Antibody variants against a helical site on 14-3-3 epsilon

A helical surface that mixes oily side chains with many carboxylates and a few lysines poses an awkward chemical problem. A binder has to cover the nonpolar parts without stripping water from charged groups and leaving them unpaired. Here an antibody Fv faced such a surface on tyrosine 3-monooxygenase/tryptophan 5-monooxygenase activation protein, epsilon polypeptide, or 14-3-3 epsilon. All structures and effects below were computed, and none was confirmed by experiment.

Target sequence: MDDREDLVYQAKLAEQAERYDEMVESMKKVAGMDVELTVEERNLLSVAYKNVIGARRASWRIISSIEQKEENKGGEDKLKMIREYRQMVETELKLICCDILDVLDKHLIPAANTGWQKQLLMTQLQNWTR

Starting design: VH: QVQLQQSGPRLVRPSQTLSLTCAISGDSISSFSSAWSWIRQSPSRGLEWLGRTHPFNPGLNKYAVSVESRITVNPDTSRNQFTLQLNSVTPEDTALYYCARAVFEISIAFGFDYWGQGTLVTVSS VL: QSALTQPASVSGSPGQSITISCTGTSSDLSKHRPVHWYQQHPDKAPKVLLYENSNRASGVSSRFSGSKSGNTASLTISGLQAEDQADYHCQSVAGFFRTVFGGGTKLTVL

Here is the predicted structure of the unmutated complex.
């Protein structure tokens, strides 16, 4: 059983190490406890998800650019691989968005309905609908 | 057409390692849109996902918390197959073991569309 | 780890409609997470029925339908037939790419 203070410290270490998937895992455990998040804990959770989504969104943009250039060249074998890679990144992003929406509904919206949560949600929905 | 064919022992002694193999035909293990999983079934626990491997994305290589200290799922791209190793087995590991393909696509995230035939493994002295 | 709760058994008569529920613990299955459904006849591997709460897999009868409301997903079988007698399993995606199954439901057609 991880202690709350230990989980928050693990998240801070993960942030310093730029290991944002681990940062999210630690802060989700904190969010799942019966105590409202502090301002610091909410900020850590927000930073973690912002980076996790941002990394996948950046990957998606790069792969989409590579795909467009390869379409202009007509490289059919490479296009199949590029499109499968893009779909992998899109699927990761979809599941991370499901995870954020779950955390928002269960923990963040009941505690405080802040603008950063709404903006993050709207940005991900817009990116997904593309 | 995709087929998953399992092989491995049906009886394993307590404290030993359970090893199973799943051979893939009609598809390549090396695909970004598929992940390769092991699932077991027992009367007391029903279906239990054990873990998966994705040959290219380590972030998708996950194991169930209940077995993560004892399990390894490895791809073998040269033989188009993947394996389960479950260490330090006890009689509670007695189950019908399945391999399965998890579809990793945006509209079907980790749904299992193809399953092996199943291997009943008994852990007993 | 999160668990999905299904009734252990349900029964119905031919021609009737039945519904099988799949409910997460209060913190685990959410309205945002996808649910997949599987049918398993005796001595056979499971076969996918529904993807993403309600989308039928290829070749699956329209008698099978699905829905999800809050933390509960439902599989509905209308016009119940003898061959529908099987075990039914729900499955979802848990935190950061993990997978979870329900305990399974045995459907008996009387």
């Amino acid at each position: 059983m991880d202690d709350r203070e230990d989980l928050v410290y693990q998240a801070k270490l993960a942030e310093q190490a730029e290991r944002y998937d681990e940062m999210v895992e630690s802060m989700k455990k904190v969010a799942g406890m019966d105590v409202e998040l502090t301002v610091e804990e909410r900020n850590l959770l927000s930073v973690a998800y912002k980076n996790v989504i941002g990394a996948r969104r950046a990957s998606w943009r790069i792969i989409s650019s590579i795909e467009q250039k390869e379409e202009n060249k007509g490289g059919e074998d490479k296009l199949k691989m590029i499109r499968e890679y893009r779909q992998m990144v899109e699927t990761e992003l979809k599941l991370i968005c499901c995870d954020i929406l779950d955390v928002l509904d269960k923990h963040l919206i009941p505690a405080a309905n802040t603008g950063w949560q709404k903006q993050l949600l709207m940005t991900q929905l817009q990116n997904w609908t593309r | 057409q995709v087929q998953l064919q399992q092989s491995g022992p049906r009886l394993v002694r307590p404290s030993q390692t359970l090893s199973l193999t799943c051979a893939i035909s009609g598809d390549s293990i090396s695909s970004f849109s598929s992940a390769w999983s092991w699932i077991r079934q027992s009367p007391s626990r029903g279906l239990e996902w054990l873990g998966r491997t994705h040959p290219f994305n380590p972030g998708l290589n996950k194991y169930a918390v209940s077995v993560e200290s004892r399990i390894t799922v490895n791809p073998d791209t040269s033989r188009n197959q993947f394996t389960l190793q479950l260490n330090s087995v006890t009689p509670e590991d007695t189950a019908l073991y399945y391999c399965a393909r998890a579809v990793f696509e945006i509209s079907i995230a980790f749904g299992f569309d193809y399953w092996g035939q199943g291997t009943l493994v008994t852990v007993s002295s | 780890q999160s668990a999905l709760t299904q009734p252990a058994s349900v029964s119905g008569s031919p021609g009737q409609s039945i519904t099988i529920s799949c409910t997460g613990t209060s913190s685990d299955l959410s309205k945002h997470r996808p649910v997949h459904w599987y049918q398993q006849h005796p001595d056979k591997a499971p076969k996918v029925l529904l993807y993403e709460n309600s989308n039928r897999a290829s070749g699956v009868s329209s008698r099978f339908s699905g829905s999800k409301s809050g933390n509960t997903a439902s599989l509905t079988i209308s016009g119940l037939q003898a061959e529908d007698q099987a075990d039914y399993h729900c499955q979802s995606v848990a935190g950061f790419f993990r997978t979870v199954f329900g305990g399974g439901t045995k459907l008996t057609v009387l």

Numbering runs sequentially along each chain and follows no antibody scheme. Binder residues are labelled heavy-chain or light-chain, and all others belong to the target. Each variant was made from, and compared with, the best design so far.

Heavy-chain Asn57→Tyr replaced a CDR-H2 residue that lay against the target's Met88 and hydrogen-bonded to Glu92. Predicted affinity fell, and the asparagine stayed. The variant could not be placed reliably, so its contacts were unknown. A bulky ring may have been a poor fit where a short amide had reached the carboxylate.

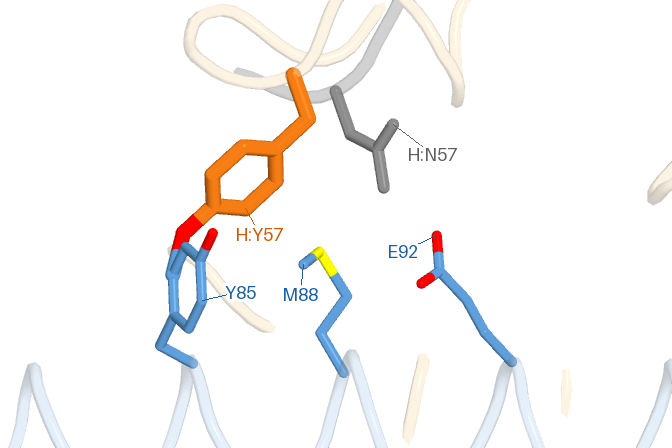
Heavy-chain Asn57→Tyr near Tyr85, Met88 and Glu92, with the old side chain gray, the new one orange and target residues blue. In every panel, a dashed line is a polar contact in that particular model; a bond that most other predictions lack is treated as absent in the text.

Heavy-chain Ser31→Tyr was paired with light-chain Val93→Thr. The serine, in CDR-H1, had grazed Glu84, and the valine, in CDR-L3, had rested on Leu95. The variant ranked about the same and was set aside. The tyrosine leaned on Glu84 and the threonine still met Leu95, probably because it has nearly the shape of valine.

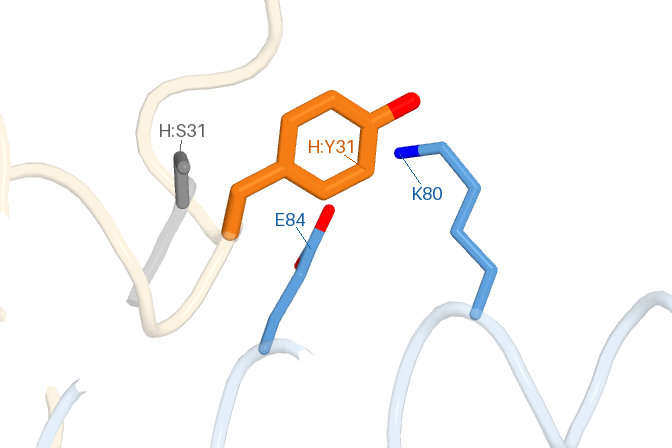
Heavy-chain Ser31→Tyr beside the target's Lys80 and Glu84.

Light-chain Val93→Lys changed that same neighbour of Leu95 on its own. Predicted affinity fell sharply, and the valine was retained. No dependable binding geometry emerged. Unlike threonine, lysine is long and charged, and it was probably costly to bury against a leucine.

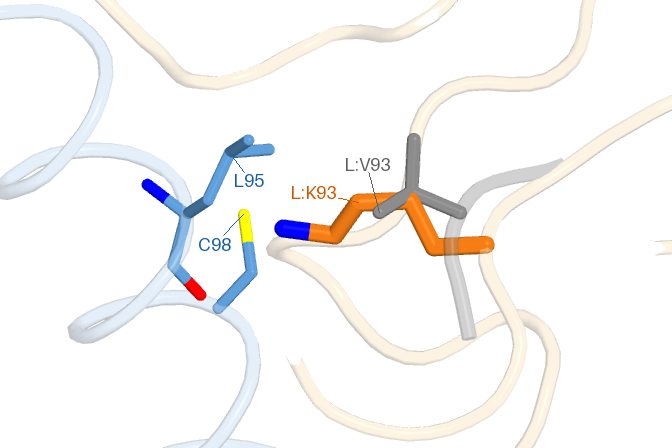
Light-chain Val93→Lys laid onto the earlier design's pose, with the target's Leu95 and Cys98.

Heavy-chain Ser34→Ala came with light-chain Gly95→Ala. The serine, in CDR-H1, had no lasting target contact, while the glycine, in CDR-L3, had brushed Glu25, Lys28 and Asp99. This variant ranked higher and became the best design so far. The heavy-chain alanine still had no steady partner, and the light-chain alanine only skimmed Lys28 and Asp99. Elsewhere, light-chain Arg33 settled against Cys98 and Asp99, the backbone of heavy-chain Ile106 gained a hydrogen bond to Gln87, and light-chain Ser30 lost its packing against Asp102. A small shift of the loops may explain the gain, but neither replacement could be credited separately.

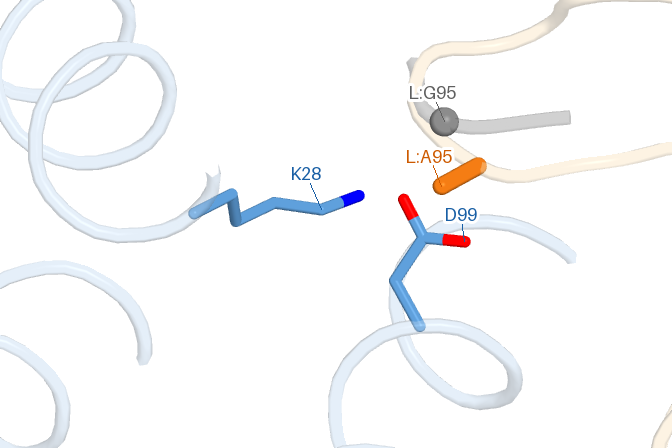
Light-chain Gly95→Ala with the target's Lys28 and Asp99.

Light-chain Ala95→Leu and light-chain Phe97→Leu both altered CDR-L3. The alanine had just reached Lys28 and Asp99, and the phenylalanine had spread across Glu92, Leu95 and Ile96. Predicted affinity fell, so neither was kept. The leucine replacing alanine pressed on Asp99, while the one replacing phenylalanine met only Leu95. Losing the ring's broad coverage was a plausible cause, as was putting a greasy group against a carboxylate.

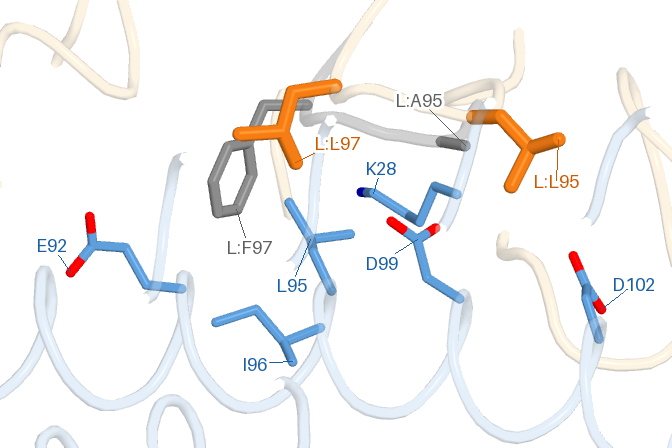
Light-chain Phe97→Leu and light-chain Ala95→Leu among the target's Lys28, Glu92, Leu95, Ile96 and Asp99.

Light-chain His32→Arg was combined with light-chain Val93→Trp. The histidine, in CDR-L1, had touched Leu101 and hydrogen-bonded to Asp105, and the valine had sat against Leu95. The pair ranked far lower and was dropped. The modelled complex was too uncertain to show contacts. Tryptophan may have overfilled the valine's space, or arginine may have failed to reproduce the histidine's compact fit.

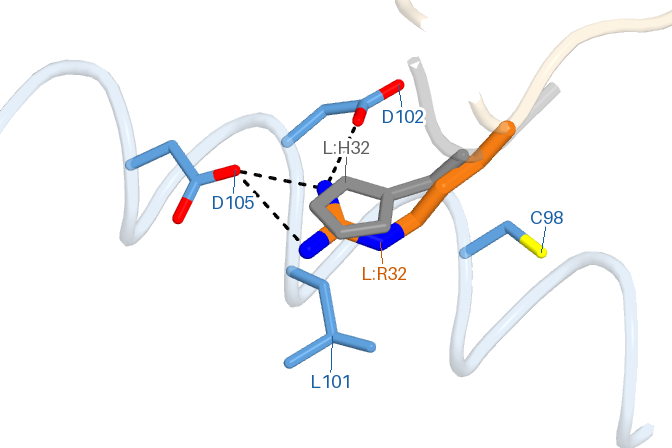
Light-chain His32→Arg near the target's Cys98, Leu101, Asp102 and Asp105.

Light-chain Ala95→Asn put an amide where the methyl group had lightly touched Lys28 and Asp99. Predicted affinity was essentially unchanged, and the alanine stayed. The asparagine made the same glancing contacts, which suggested that its polar group found no useful partner.

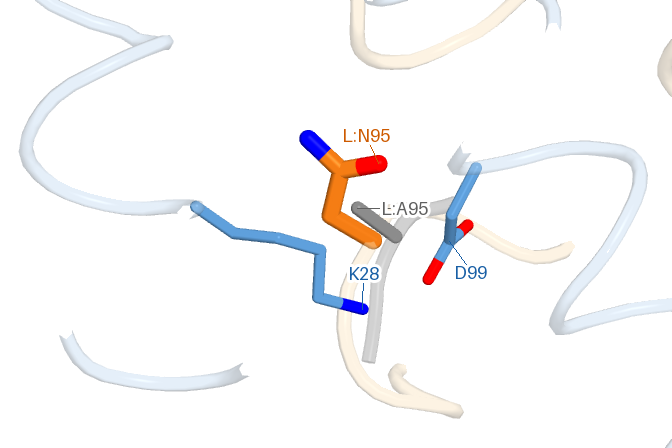
Light-chain Ala95→Asn beside the target's Lys28 and Asp99.

Heavy-chain Ser33→Tyr and light-chain Lys31→Tyr added a ring to the first CDR of each chain. The serine had rested against Glu84, and the lysine was by then only brushing Asp105. The variant ranked lower and was not carried forward. The heavy-chain tyrosine still met Glu84, whereas the light-chain tyrosine held no steady contact. Removing a positive charge near an acidic patch may have mattered, although added bulk at either site could also have been responsible.

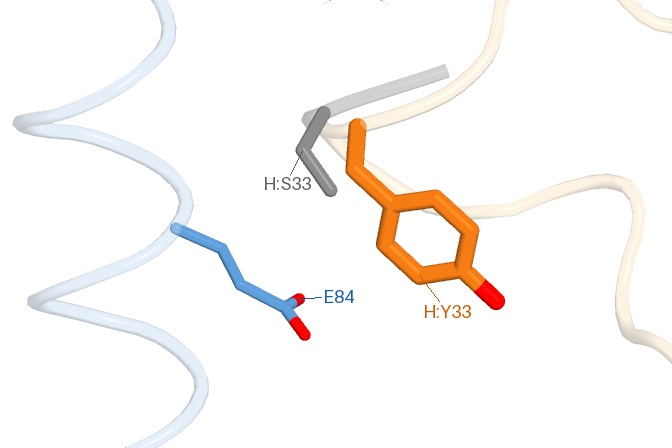
Heavy-chain Ser33→Tyr with the target's Glu84.

Heavy-chain Ile106→Asn was tested with light-chain Arg33→Leu. The isoleucine, in CDR-H3, had lain along Glu90 and Lys94 while its backbone hydrogen-bonded to Gln87, Thr91 and Lys94. The arginine, in CDR-L1, had packed against Cys98 and Asp99 and formed salt bridges with Asp99 and Asp102. Predicted affinity fell steeply, and both replacements were discarded. The variant had no trustworthy placement, perhaps because nonpolar packing and charge pairing were disturbed at once.

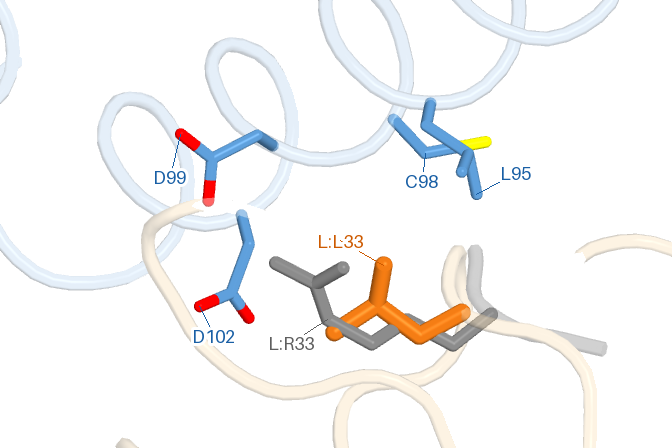
Light-chain Arg33→Leu from the paired variant, with the target's Leu95, Cys98, Asp99 and Asp102.

Light-chain Arg33→Leu was then made alone, again replacing the partner of Cys98, Asp99 and Asp102. It ranked lower, and the arginine remained. The leucine touched Cys98 but could form no salt bridges, the likeliest reason for the loss. Heavy-chain Ile106 also lost its backbone bonds to Gln87 and Thr91. The milder fall implied that replacing the isoleucine had added to the damage in the preceding pair.

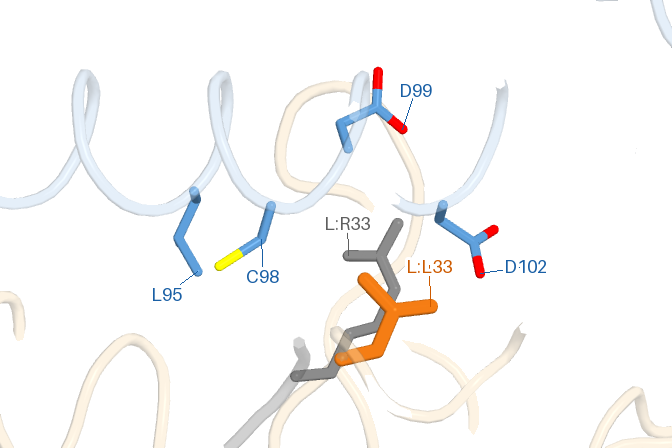
Light-chain Arg33→Leu alone, with the target's Leu95, Cys98, Asp99 and Asp102.

Heavy-chain Phe104→Met exchanged a CDR-H3 ring that had contacted Met88, Thr91 and Glu92. Predicted affinity rose, making this the best design so far. The methionine kept the packing against Met88 and Thr91 and added a backbone hydrogen bond to Thr91. Heavy-chain His54 and heavy-chain Leu60 closed onto Met88, and heavy-chain Glu105 met Gln87, although heavy-chain Ile106 lost its bond to that glutamine. A flexible, slimmer nonpolar side chain probably let the surrounding loops sit closer to the helix.

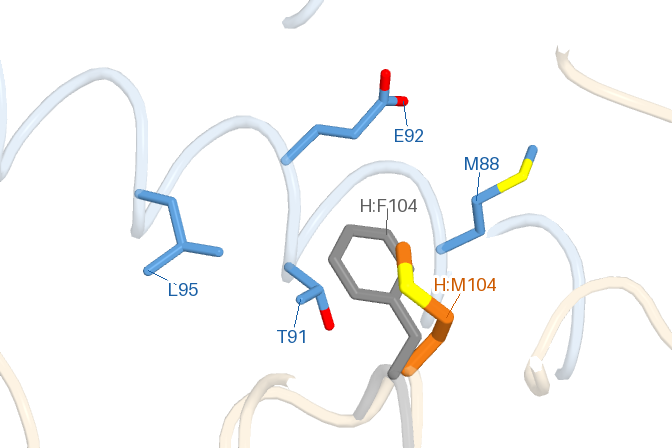
Heavy-chain Phe104→Met among the target's Met88, Thr91, Glu92 and Leu95.

Heavy-chain Ile108→Ala shortened a CDR-H3 residue with no persistent target contact. The ranking hardly moved, and the isoleucine was kept. The alanine likewise had no steady partner. Neighbouring residues lost contacts with Gln87 and Thr91, apparently at little cost.

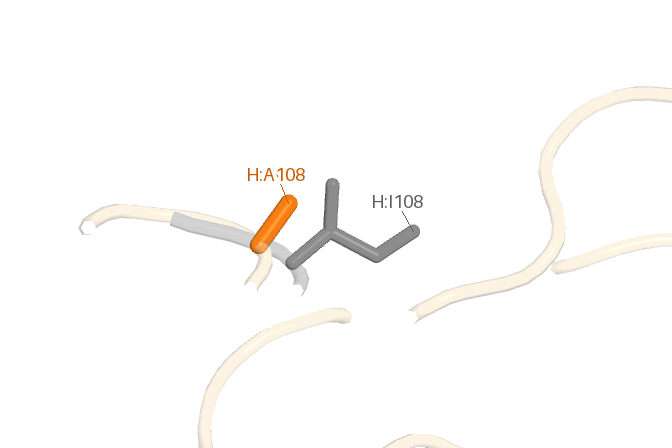
Heavy-chain Ile108→Ala, with no target residue near enough to draw.

Light-chain Ser26→Lys accompanied light-chain Phe97→Tyr. The serine, in CDR-L1, had grazed Asp102, and the phenylalanine had covered Glu92, Leu95 and Ile96. Predicted affinity held about level, so neither was adopted. The lysine only skimmed Asp102, without a salt bridge. The tyrosine gave up Ile96 but still covered Glu92 and Leu95, suggesting that either aromatic ring could serve.

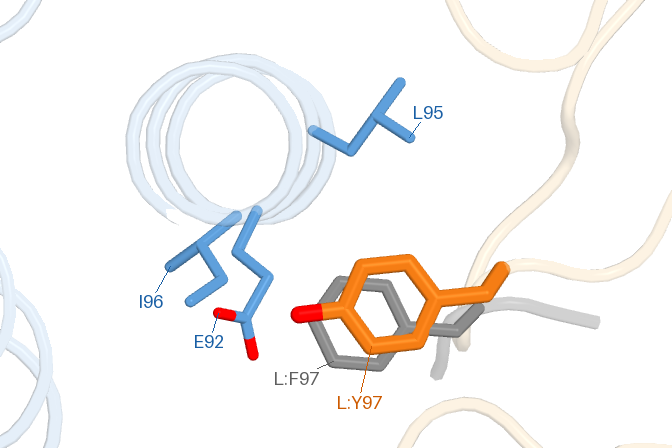
Light-chain Phe97→Tyr beside the target's Glu92, Leu95 and Ile96.

Light-chain Arg98→Tyr changed a CDR-L3 residue that had paired with Glu25 in the starting design but had no stable contact at this stage. The variant ranked about the same, leaving the arginine in place. The tyrosine did not engage the target either, which probably explained the indifference.

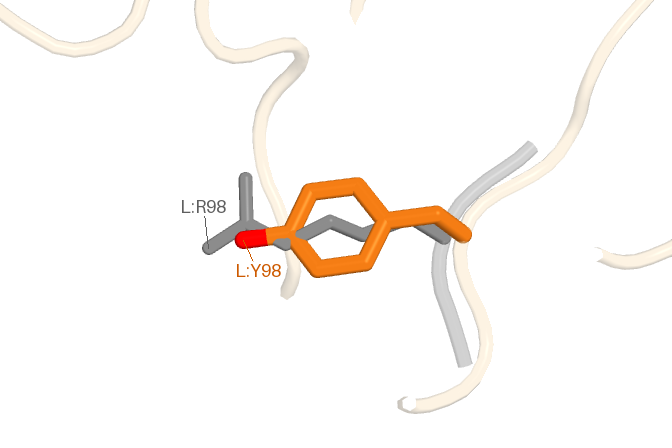
Light-chain Arg98→Tyr, with no target residue within drawing range.

Light-chain Arg33→Gly was joined by light-chain Ala94→Thr. The arginine had bridged Asp99 and Asp102 and lain against Cys98, while the alanine, in CDR-L3, had just reached Asp99. Predicted affinity fell, and the pair was rejected. The glycine scarcely met Cys98, the threonine had no lasting contact, and the backbone bond from light-chain Phe96 to Asp99 disappeared. Lost salt bridges would fit the earlier leucine result, though the threonine may have contributed.

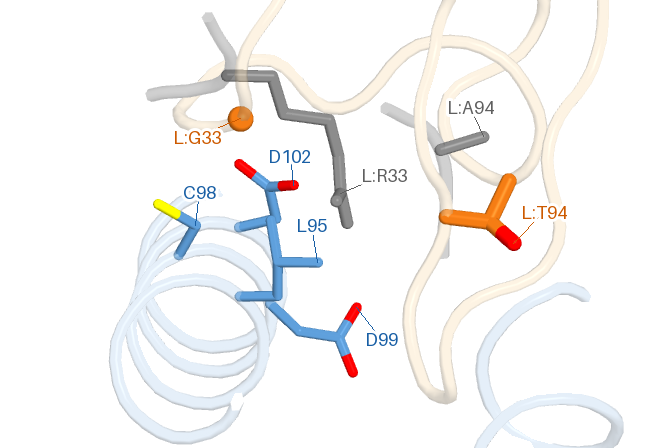
Light-chain Arg33→Gly and light-chain Ala94→Thr near the target's Leu95, Cys98, Asp99 and Asp102.

Light-chain Phe96→Asp replaced a CDR-L3 residue whose ring had rested on Glu25 and Lys28 and whose backbone bonded to Asp99. There was no clear change in rank, and the phenylalanine stayed. The aspartate preserved the backbone bond and formed a salt bridge with Lys28, but it also sat near the negative charges of Glu25 and Asp99. The new attraction may have roughly offset the repulsion and lost packing.

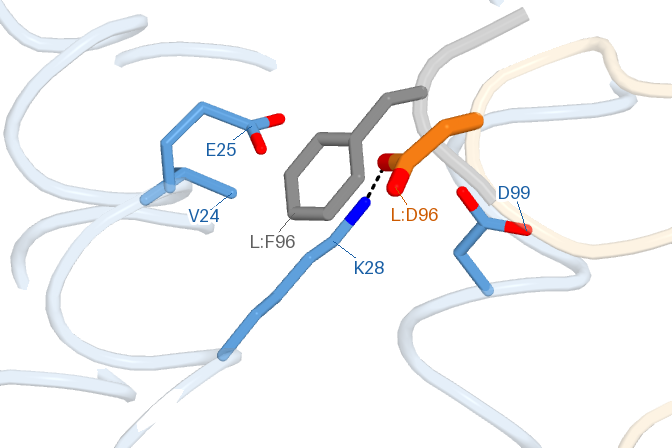
Light-chain Phe96→Asp among the target's Val24, Glu25, Lys28 and Asp99.

Heavy-chain Phe110→Leu was combined with light-chain Ala95→Gly, which restored the starting residue there. The phenylalanine, in CDR-H3, had leaned on Leu95, and the alanine had brushed Asp99. Predicted affinity rose, and both replacements were kept. The leucine still met Leu95, and the glycine grazed Lys28 and Asp99. Light-chain Arg98 regained its salt bridge with Glu25, the backbone of light-chain Ser26 bonded to Lys106, and light-chain Phe96 traded contact with Lys28 for Asp21. Less bulk may have let the light chain settle differently, but the two effects were not separated.

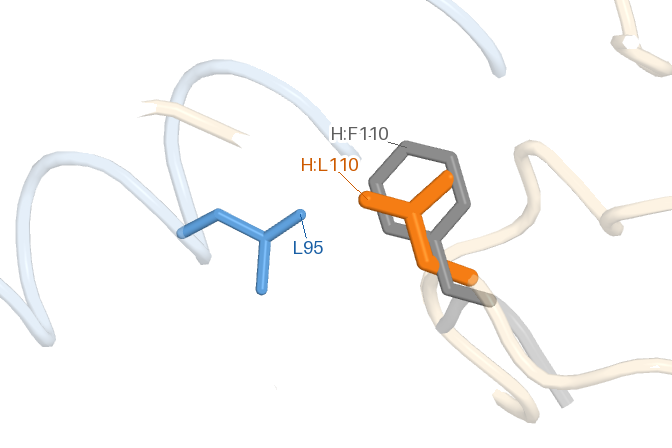
Heavy-chain Phe110→Leu with the target's Leu95.

That variant was the best overall and ranked far higher than the start, with a modelled interface of moderate confidence. It carried heavy-chain Ser34→Ala, heavy-chain Phe104→Met and heavy-chain Phe110→Leu, and its light chain matched the starting one.

Final design: VH: QVQLQQSGPRLVRPSQTLSLTCAISGDSISSFSAAWSWIRQSPSRGLEWLGRTHPFNPGLNKYAVSVESRITVNPDTSRNQFTLQLNSVTPEDTALYYCARAVMEISIALGFDYWGQGTLVTVSS VL: QSALTQPASVSGSPGQSITISCTGTSSDLSKHRPVHWYQQHPDKAPKVLLYENSNRASGVSSRFSGSKSGNTASLTISGLQAEDQADYHCQSVAGFFRTVFGGGTKLTVL

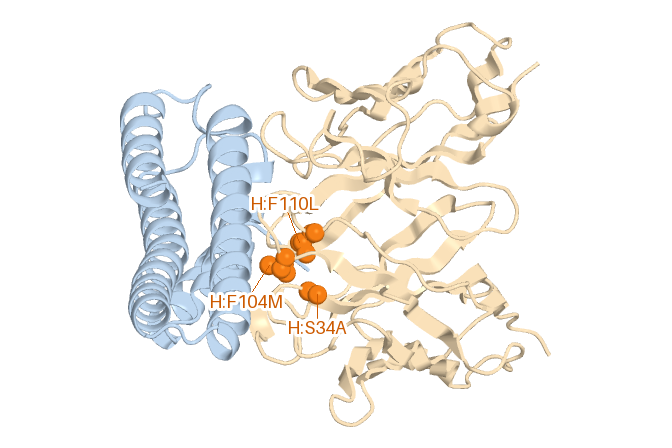
The whole final complex, with the target pale blue, the binder pale orange and side chains that differ from the start as orange spheres.

Overall, the predictions favored nonpolar cover along the target's Met88, Thr91 and Leu95. That meant a flexible methionine at heavy-chain 104, an isoleucine at heavy-chain 106 beside Lys94, a small branched residue at light-chain 93 and probably an aromatic ring at light-chain 97. Leucine suited heavy-chain 110, though it was tested only in a pair. Heavy-chain Phe32 covered Met81, Tyr85 and Met88 but was never varied.

Along the acidic border, the predictions favored arginine at light-chain 33 for Asp99 and Asp102, and a short hydrogen-bonding side chain at heavy-chain 57 for Glu92. Paired variants gave weaker support for keeping light-chain Lys31 and light-chain His32 near Asp105. Heavy-chain 108 and light-chain 95, 96 and 98 tolerated the single replacements tried. The changes to avoid were removing the charge at light-chain 33, putting a large ring at heavy-chain 57, and placing a long charged or very bulky residue at light-chain 93 against the target's Leu95.